Nanobody variants against a KTSC domain-containing protein

An arginine on a beta strand supplied the only charged side chain at the nanobody's site on this KTSC domain-containing protein. Around it lay aliphatic and amide side chains, a loop with adjacent asparagines, and both ends of the target chain.

Target sequence: MAFRDFAPFTSSSIQALRYDEGTQVLQVLFNNGGVYEYYGVPARMAEEFERSESKGVFLAANLKGHYRYSRV

Starting nanobody (VHH): EVQLVESGGGLVQAGGSLRLSCAASGFTSSIVLTGWYRQAPGKQRVVVASINKNGRANYANSVKGRFTISRDNAKNTVYLQMNSLKPEDTAVYYCARIYLTRSSVARSWGQGTQVTVSS

Modelled complex:
């Protein structure tokens, strides 16, 4: 089990995004050092996220409030 | 093993300046973010400024325009220049590094340095 990094991107709020298909965990590292893991995220959702033009907008619209998460 | 040592704290009058340093010993190639955090008595530790491996800086709104984070790779040191200090900036300031492992995230913290701003 290992996280795969998203393709390079620029965001005002997000430093790094990683996904582990085997566990369906999406990991978000924010520019402020906060790290959150979203659970039960389907691979198709992660692929859509990776292709999105704004990572912050996509996260707010499609992940927050839609998947369980924890701060790690 | 990486050790982080903060220095440069102290007592200063409102409107004054301080420069904090965070020196690291050891290897840093896996580090994705280095940050300055502060914790006032009875409050949660909050981010003040951060700098990523590419040199991009990010600041909390409360310090934008007054604080500047910078990095000297030759000395393996990250700085926080704090200008126009206010009593509200009084806190213990911590340096932290964030690096990603294959299956998790890790943080290393310094011991902290006290900054006190008197009115």
């Amino acid at each position: 089990m290992a996280f795969r990094d998203f393709a390079p991107f620029t965001s005002s709020s997000i430093q790094a995004l990683r996904y582990d298909e085997g566990t369906q965990v999406l990991q978000v590292l924010f520019n402020n050092g906060g790290v959150y893991e979203y659970y039960g995220v389907p691979a198709r959702m992660a692929e859509e996220f990776e292709r999105s033009e704004s990572k912050g907008v996509f996260l707010a619209a499609n992940l927050k409030g839609h998947y369980r998460y924890s701060r790690v | 093993e990486v050790q982080l040592v903060e220095s440069g704290g102290g007592l200063v009058q409102a409107g004054g300046s301080l420069r904090l340093s965070c020196a690291a010993s050891g290897f840093t190639s896996s580090i994705v973010l280095t940050g300055w955090y502060r914790q006032a008595p009875g409050k949660q530790r909050v981010v003040v400024a951060s700098i990523n491996k590419n040199g991009r800086a990010n600041y909390a709104n409360s310090v934008k325009g007054r604080f500047t984070i910078s990095r000297d790779n030759a000395k393996n040191t990250v700085y926080l220049q704090m200008n126009s200090l206010k009593p509200e900036d009084t806190a213990v300031y911590y340096c932290a590094r964030i690096y990603l492992t294959r299956s998790s995230v890790a943080r290393s913290w310094g011991q902290g340095t006290q900054v006190t701003v008197s009115s």

All structures and outcomes here came from computation, and none was measured in an experiment. Each variant was built on the incumbent, the best design up to that point, and compared with it. Residues are numbered sequentially along each chain, not by an antibody scheme.

1. Arg102 to Gly removed a CDR3 side chain from a residue that lay against target Ala2 and formed a backbone-to-backbone hydrogen bond with target Phe3. The variant ranked worse, and the starting design remained the incumbent. No reliable pose emerged. Glycine can still make backbone hydrogen bonds, so lost packing or a looser loop was the likelier cause.

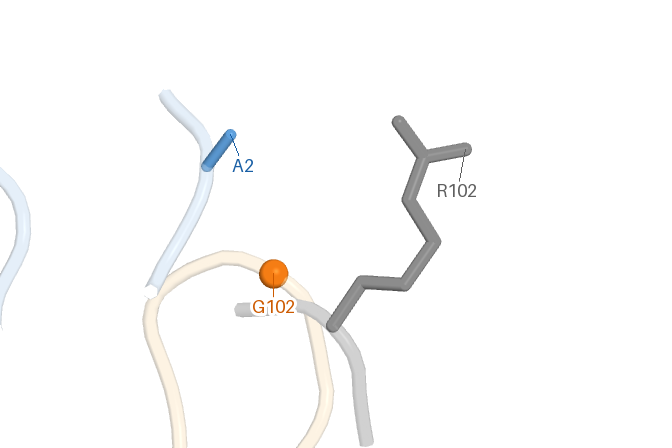
Arg102 to Gly beside target Ala2, with the old side chain in gray, the new residue in orange and the target in blue. Throughout, dashed lines are the polar contacts of just the one model drawn; only those that persist from model to model count as bonds in the text.

2. Arg56 to Ile in CDR2 came together with Arg107 to Thr in CDR3. Arg56 had only grazed target Ser11, whereas Arg107 had hydrogen-bonded to the backbone of target Gly33 and Val72. The pair was predicted to impair binding and was dropped. The complex could not be modelled with confidence. Threonine was probably too short to replace the arginine's bonds, although this variant did not separate the swaps.

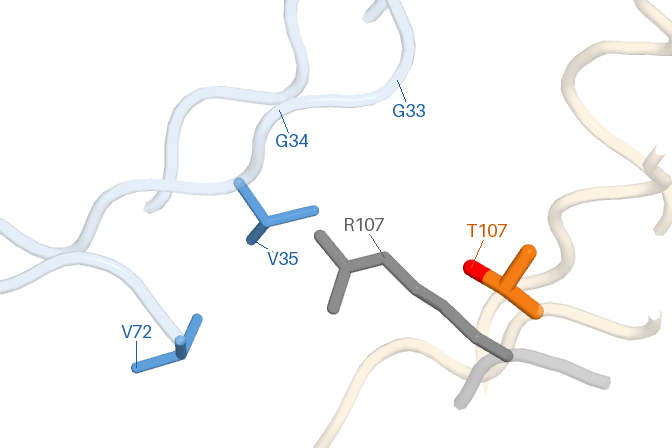
Arg107 to Thr near target Gly33, Gly34, Val35 and Val72.

3. Arg107 to Ile changed only the residue that bonded to the backbone of target Gly33 and Val72. It ranked worse than the incumbent and gave no dependable pose. Arginine can donate hydrogen bonds to backbone oxygens at the end of a long reach, and isoleucine's side chain has no donor, which plausibly explained the loss.

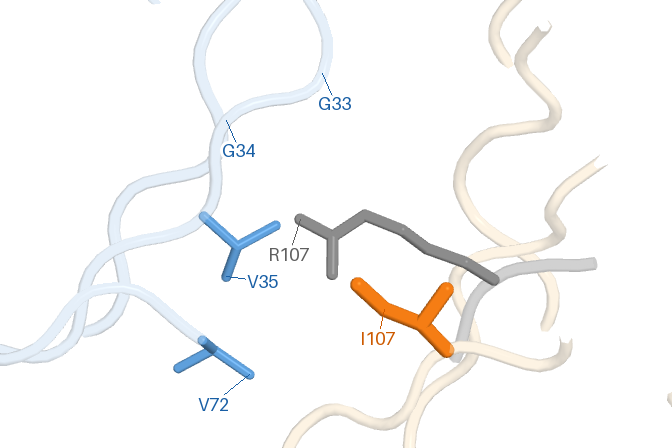
Arg107 to Ile with target Gly33, Gly34, Val35 and Val72.

4. Val105 to Leu lengthened a CDR3 side chain that rested on target Val35. The swap was expected to hurt, so valine stayed. The binder's placement became uncertain, leaving only the inference that this spot against the target's strands suited a compact, beta-branched residue better than a longer one.

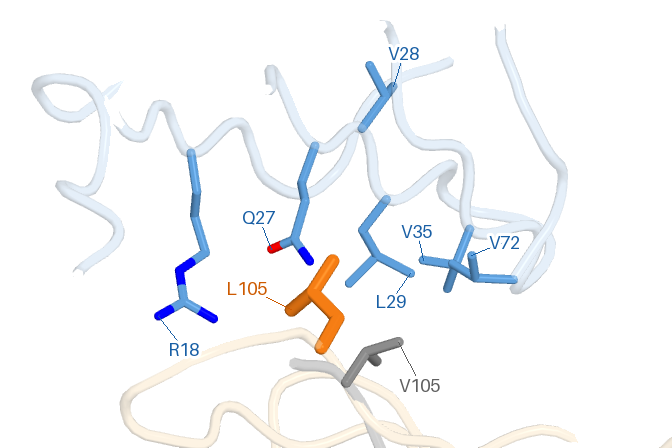
Val105 to Leu among target Arg18, Gln27, Leu29, Val35 and Val72.

5. Arg56 to Thr shortened and neutralized the CDR2 residue that skimmed target Ser11. The ranking was essentially unchanged, and the incumbent was retained. No trustworthy pose showed where the threonine sat, but the result suggested that this peripheral arginine contributed little.

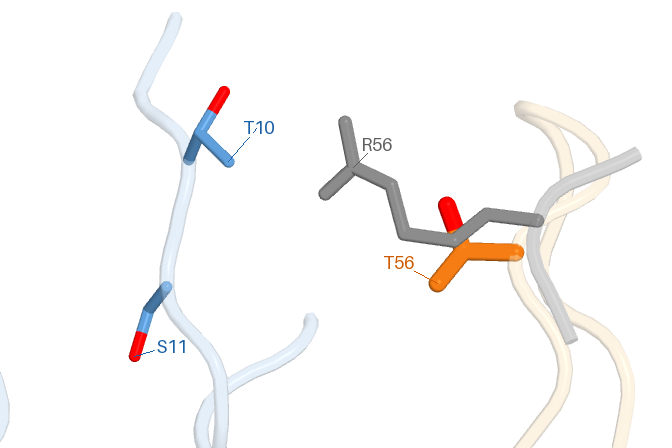
Arg56 to Thr near target Thr10 and Ser11.

6. Leu33 to Ile moved the branch point of a CDR1 side chain that touched target Gln15. The variant ranked about the same and was not adopted. Isoleucine instead met target Leu29, Asn31 and Gly33. Binder Ser50 replaced binder Val47 against target Asn32, and binder Ser103 reached target Met1. These gains and losses apparently balanced out.

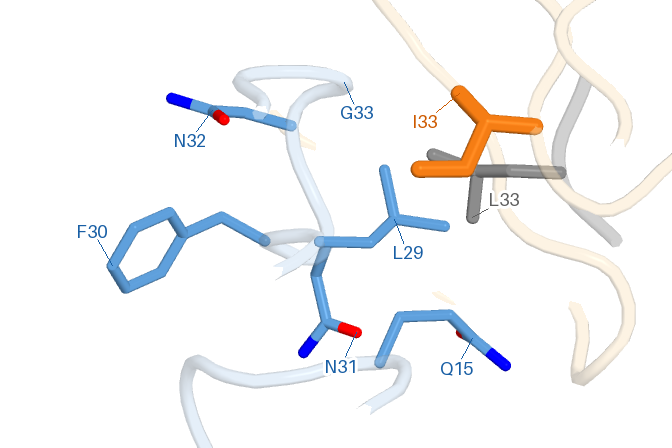
Leu33 to Ile with target Gln15, Leu29, Asn31, Asn32 and Gly33.

7. Ser50 to Thr and Asn58 to Phe were made together in CDR2. Ser50 had hydrogen-bonded to the backbone of target Asn31, and Asn58 had leaned on the same residue. Predicted to improve binding, this variant became the incumbent. Thr50 kept the hydrogen bond and added packing against target Asn32, while Phe58 covered both asparagines. Fuller coverage of this loop probably helped, though neither swap could be credited alone.

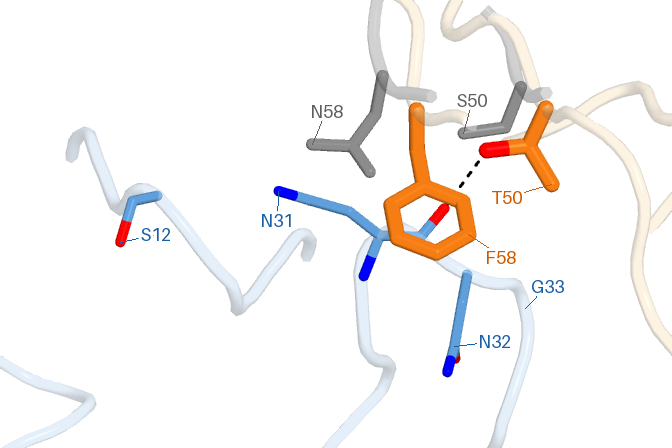
Ser50 to Thr and Asn58 to Phe beside target Ser12, Asn31, Asn32 and Gly33.

8. Leu33 to Phe put a ring in CDR1 where, in the new incumbent, leucine contacted target Gln15, Leu29 and Asn31. The result ranked worse. Phenylalanine kept those partners and added target Phe30 and Gly33, but binder Arg107 lost its hydrogen bond to the target Gly33 backbone. The ring may have crowded the arginine, costing more than the extra packing returned.

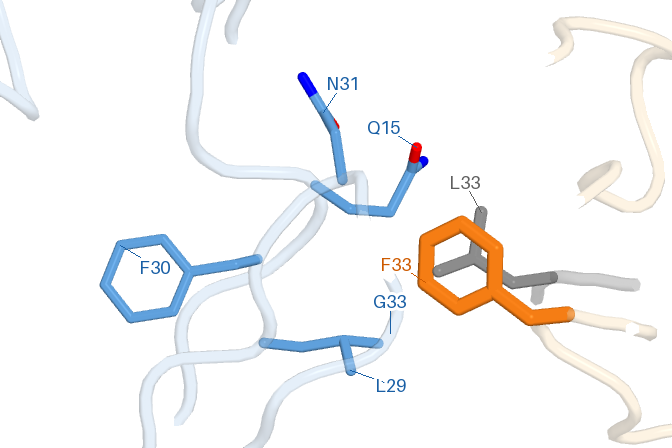
Leu33 to Phe among target Gln15, Leu29, Phe30, Asn31 and Gly33.

9. Thr50 to Gln replaced the CDR2 residue that bonded to the backbone of target Asn31 and sat against target Asn32. This variant ranked far worse, with no convincing pose. One possible reason was that glutamine carried a polar amide into a sheltered space where it found no suitable hydrogen-bond partners.

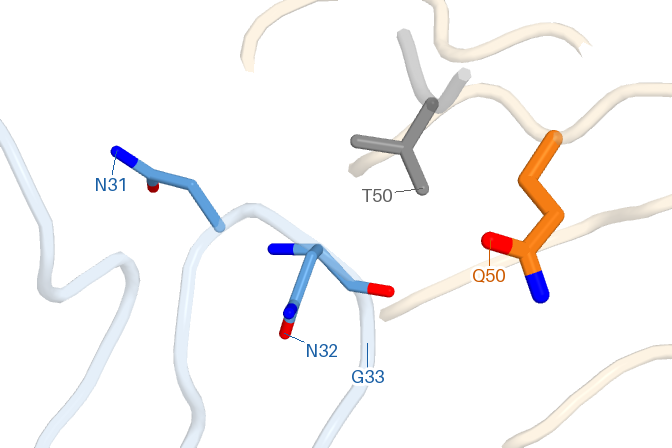
Thr50 to Gln beside target Asn31, Asn32 and Gly33.

10. Thr101 to Pro and Arg102 to Gly altered neighbouring CDR3 residues whose backbones hydrogen-bonded to target Arg18 and Phe3, respectively. Together they were expected to hurt, and neither was kept. The pose was unresolved, but a rigid proline next to a flexible glycine could have reshaped the loop. Since the glycine swap had already ranked worse alone, proline's share remained unknown.

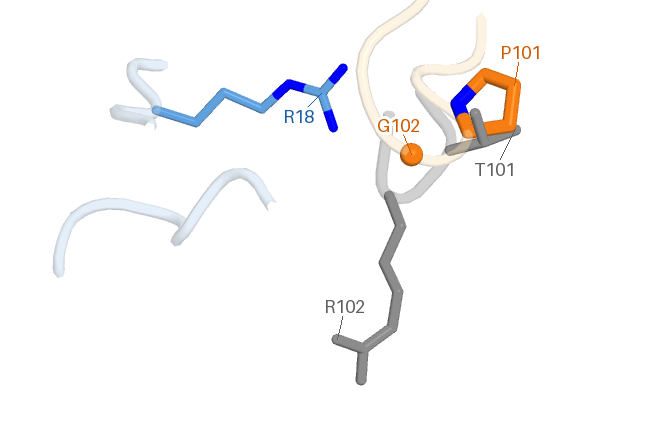
Thr101 to Pro and Arg102 to Gly near target Arg18.

11. Phe58 to Leu exchanged the CDR2 ring lying over target Asn31 and Asn32 for a smaller aliphatic group. The swap was predicted to impair binding. Leucine touched the same asparagines, so the contacts alone did not explain the drop. A flat ring may have covered their planar amides more closely than a branched chain could.

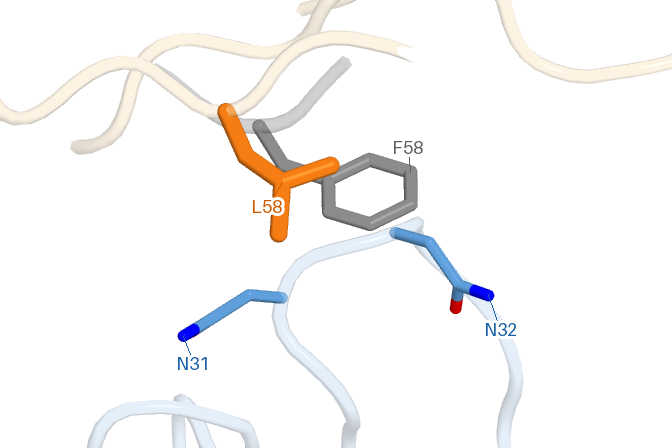
Phe58 to Leu against target Asn31 and Asn32.

12. Leu33 to His introduced an imidazole at the CDR1 position that met target Gln15, Leu29 and Asn31. It ranked far worse than the incumbent, and the binder could not be placed reliably. Alongside the isoleucine and phenylalanine results, this suggested that the position preferred an aliphatic side chain and tolerated a polar ring least.

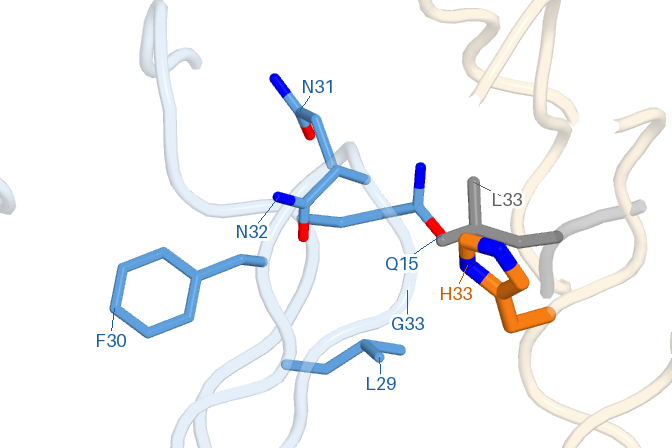
Leu33 to His with target Gln15, Leu29, Phe30, Asn31, Asn32 and Gly33.

13. Arg107 to Ser placed a small hydroxyl side chain where CDR3 had bridged the backbone of target Gly33 and Val72. This change was expected to hurt, and arginine stayed. Serine made no consistent contact with the target. Polarity alone seemed insufficient without the length to reach those backbone groups.

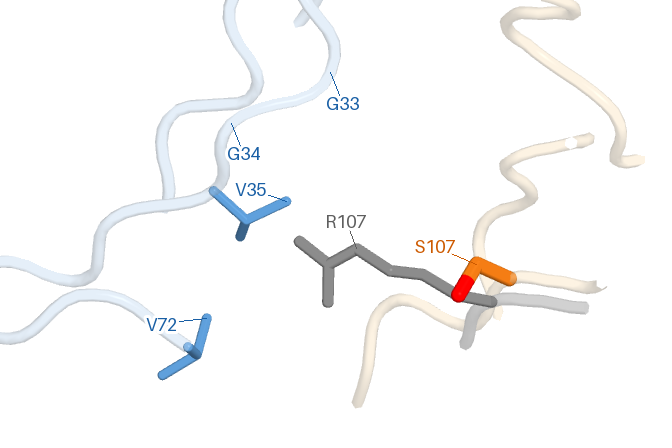
Arg107 to Ser near target Gly33, Gly34, Val35 and Val72.

14. Thr101 to Leu changed the side chain of a CDR3 residue that engaged target Arg18 through its own backbone. The variant ranked better and took over as the incumbent. Leu101 made the same hydrogen bond and gained no new partner, so the contacts left the improvement unexplained. Removing the beta branch may have eased the loop into its bound shape.

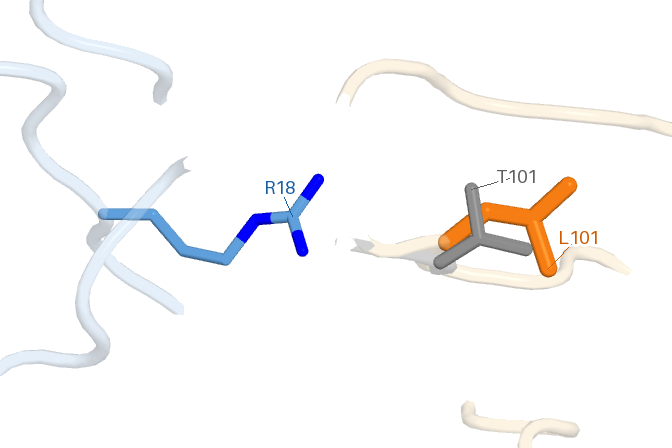
Thr101 to Leu beside target Arg18.

15. Thr50 to Leu put a larger, nonpolar side chain in CDR2, where threonine had hydrogen-bonded to the backbone of target Asn31 and touched target Asn32. The swap was predicted to improve binding and was carried forward. Leu50 gave up the hydrogen bond but stayed against target Asn32. Elsewhere, binder Ser103 gained contact with target Met1, and binder Leu100 lost contact with target Leu29. Nonpolar filling appeared to outweigh the bond, and glutamine's earlier penalty now looked more like a matter of polarity than of size.

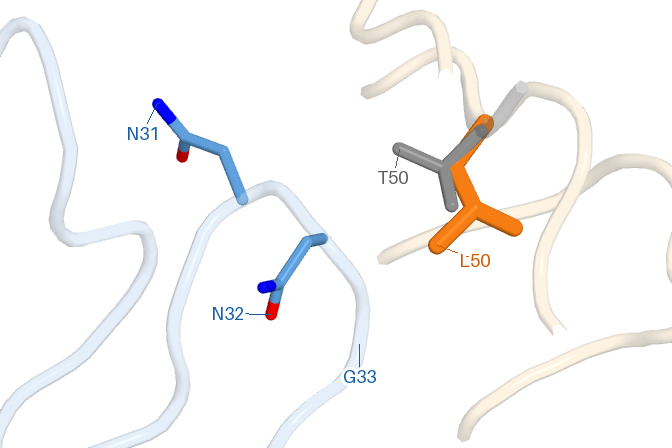
Thr50 to Leu with target Asn31, Asn32 and Gly33.

16. Phe58 to Leu was tried again, now with Leu50 nearby in the binder, replacing the ring that still covered target Asn31 and Asn32. This time it ranked far worse. Leucine again reached both asparagines, and the contacts did not account for the larger penalty. The ring's shape may have mattered more once the neighbouring packing had changed.

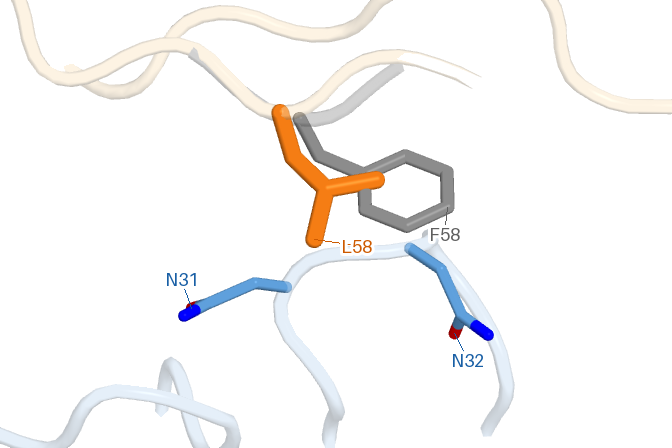
Phe58 to Leu beside target Asn31 and Asn32.

17. Arg107 to Trp brought a bulky aromatic group to the CDR3 position that bonded to the backbone of target Gly33 and Val72. The variant ranked worse. Tryptophan settled against target Val35 without those hydrogen bonds, while binder Val32 parted from target Leu29 and binder Ile98 from target Gly33. The indole apparently disturbed nearby packing as well as failing to replace the arginine's bonds.

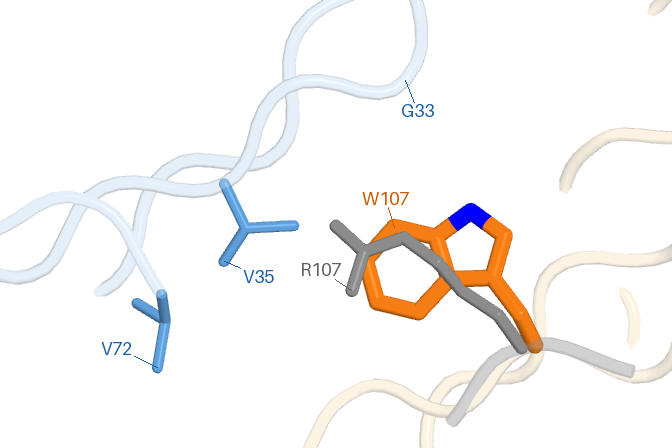
Arg107 to Trp among target Gly33, Val35 and Val72.

18. Val32 to Tyr enlarged a CDR1 side chain that sat against target Leu29. It was expected to hurt and was not kept. Tyrosine found no lasting contact with the target. Binder Leu33 picked up target Asn31 and binder Leu100 regained target Leu29, while binder Ser103 lost target Met1. The ring was probably too large for the space that valine had filled.

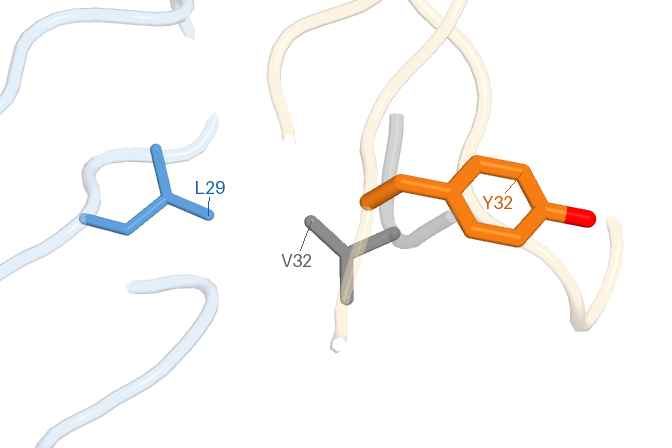
Val32 to Tyr near target Leu29.

The best design overall was variant 15, which ranked far better than the start. It differed by Ser50 to Leu (by way of threonine), Asn58 to Phe and Thr101 to Leu, and its interface was predicted with moderate confidence.

Final nanobody: EVQLVESGGGLVQAGGSLRLSCAASGFTSSIVLTGWYRQAPGKQRVVVALINKNGRAFYANSVKGRFTISRDNAKNTVYLQMNSLKPEDTAVYYCARIYLLRSSVARSWGQGTQVTVSS

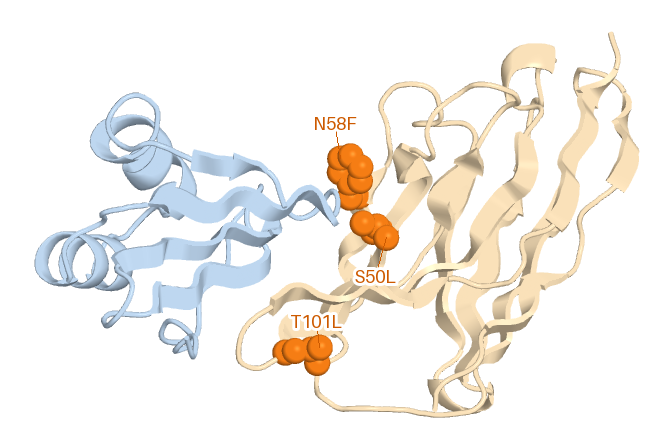
The whole final complex, with the target in pale blue, the binder in pale orange and the side chains that differ from the start as orange spheres.

The predictions favored a binder that covered the target's Asn31 and Asn32 loop with nonpolar CDR2 side chains, namely leucine at position 50 and phenylalanine at 58. They also favored modest aliphatic residues against the target's strands: binder Val32 on target Leu29, binder Val105 on target Val35, and leucine at binder position 33, where isoleucine did about as well. Binder Asn52, Ile98 and Leu100 met target Gln15, Gly33 and Arg18, respectively, but were never varied.

In CDR3, the preferred design kept Arg107 reaching the backbone of target Gly33 and Val72, and Arg102 alongside target Ala2 and Phe3. The backbones of binder Leu101 and Ser104 hydrogen-bonded to target Arg18, with leucine preferred to threonine at 101. On the binder, the predictions argued against rings at 32 and 33, glutamine at 50, leucine at 58 or 105, glycine at 102, and every replacement tried for Arg107.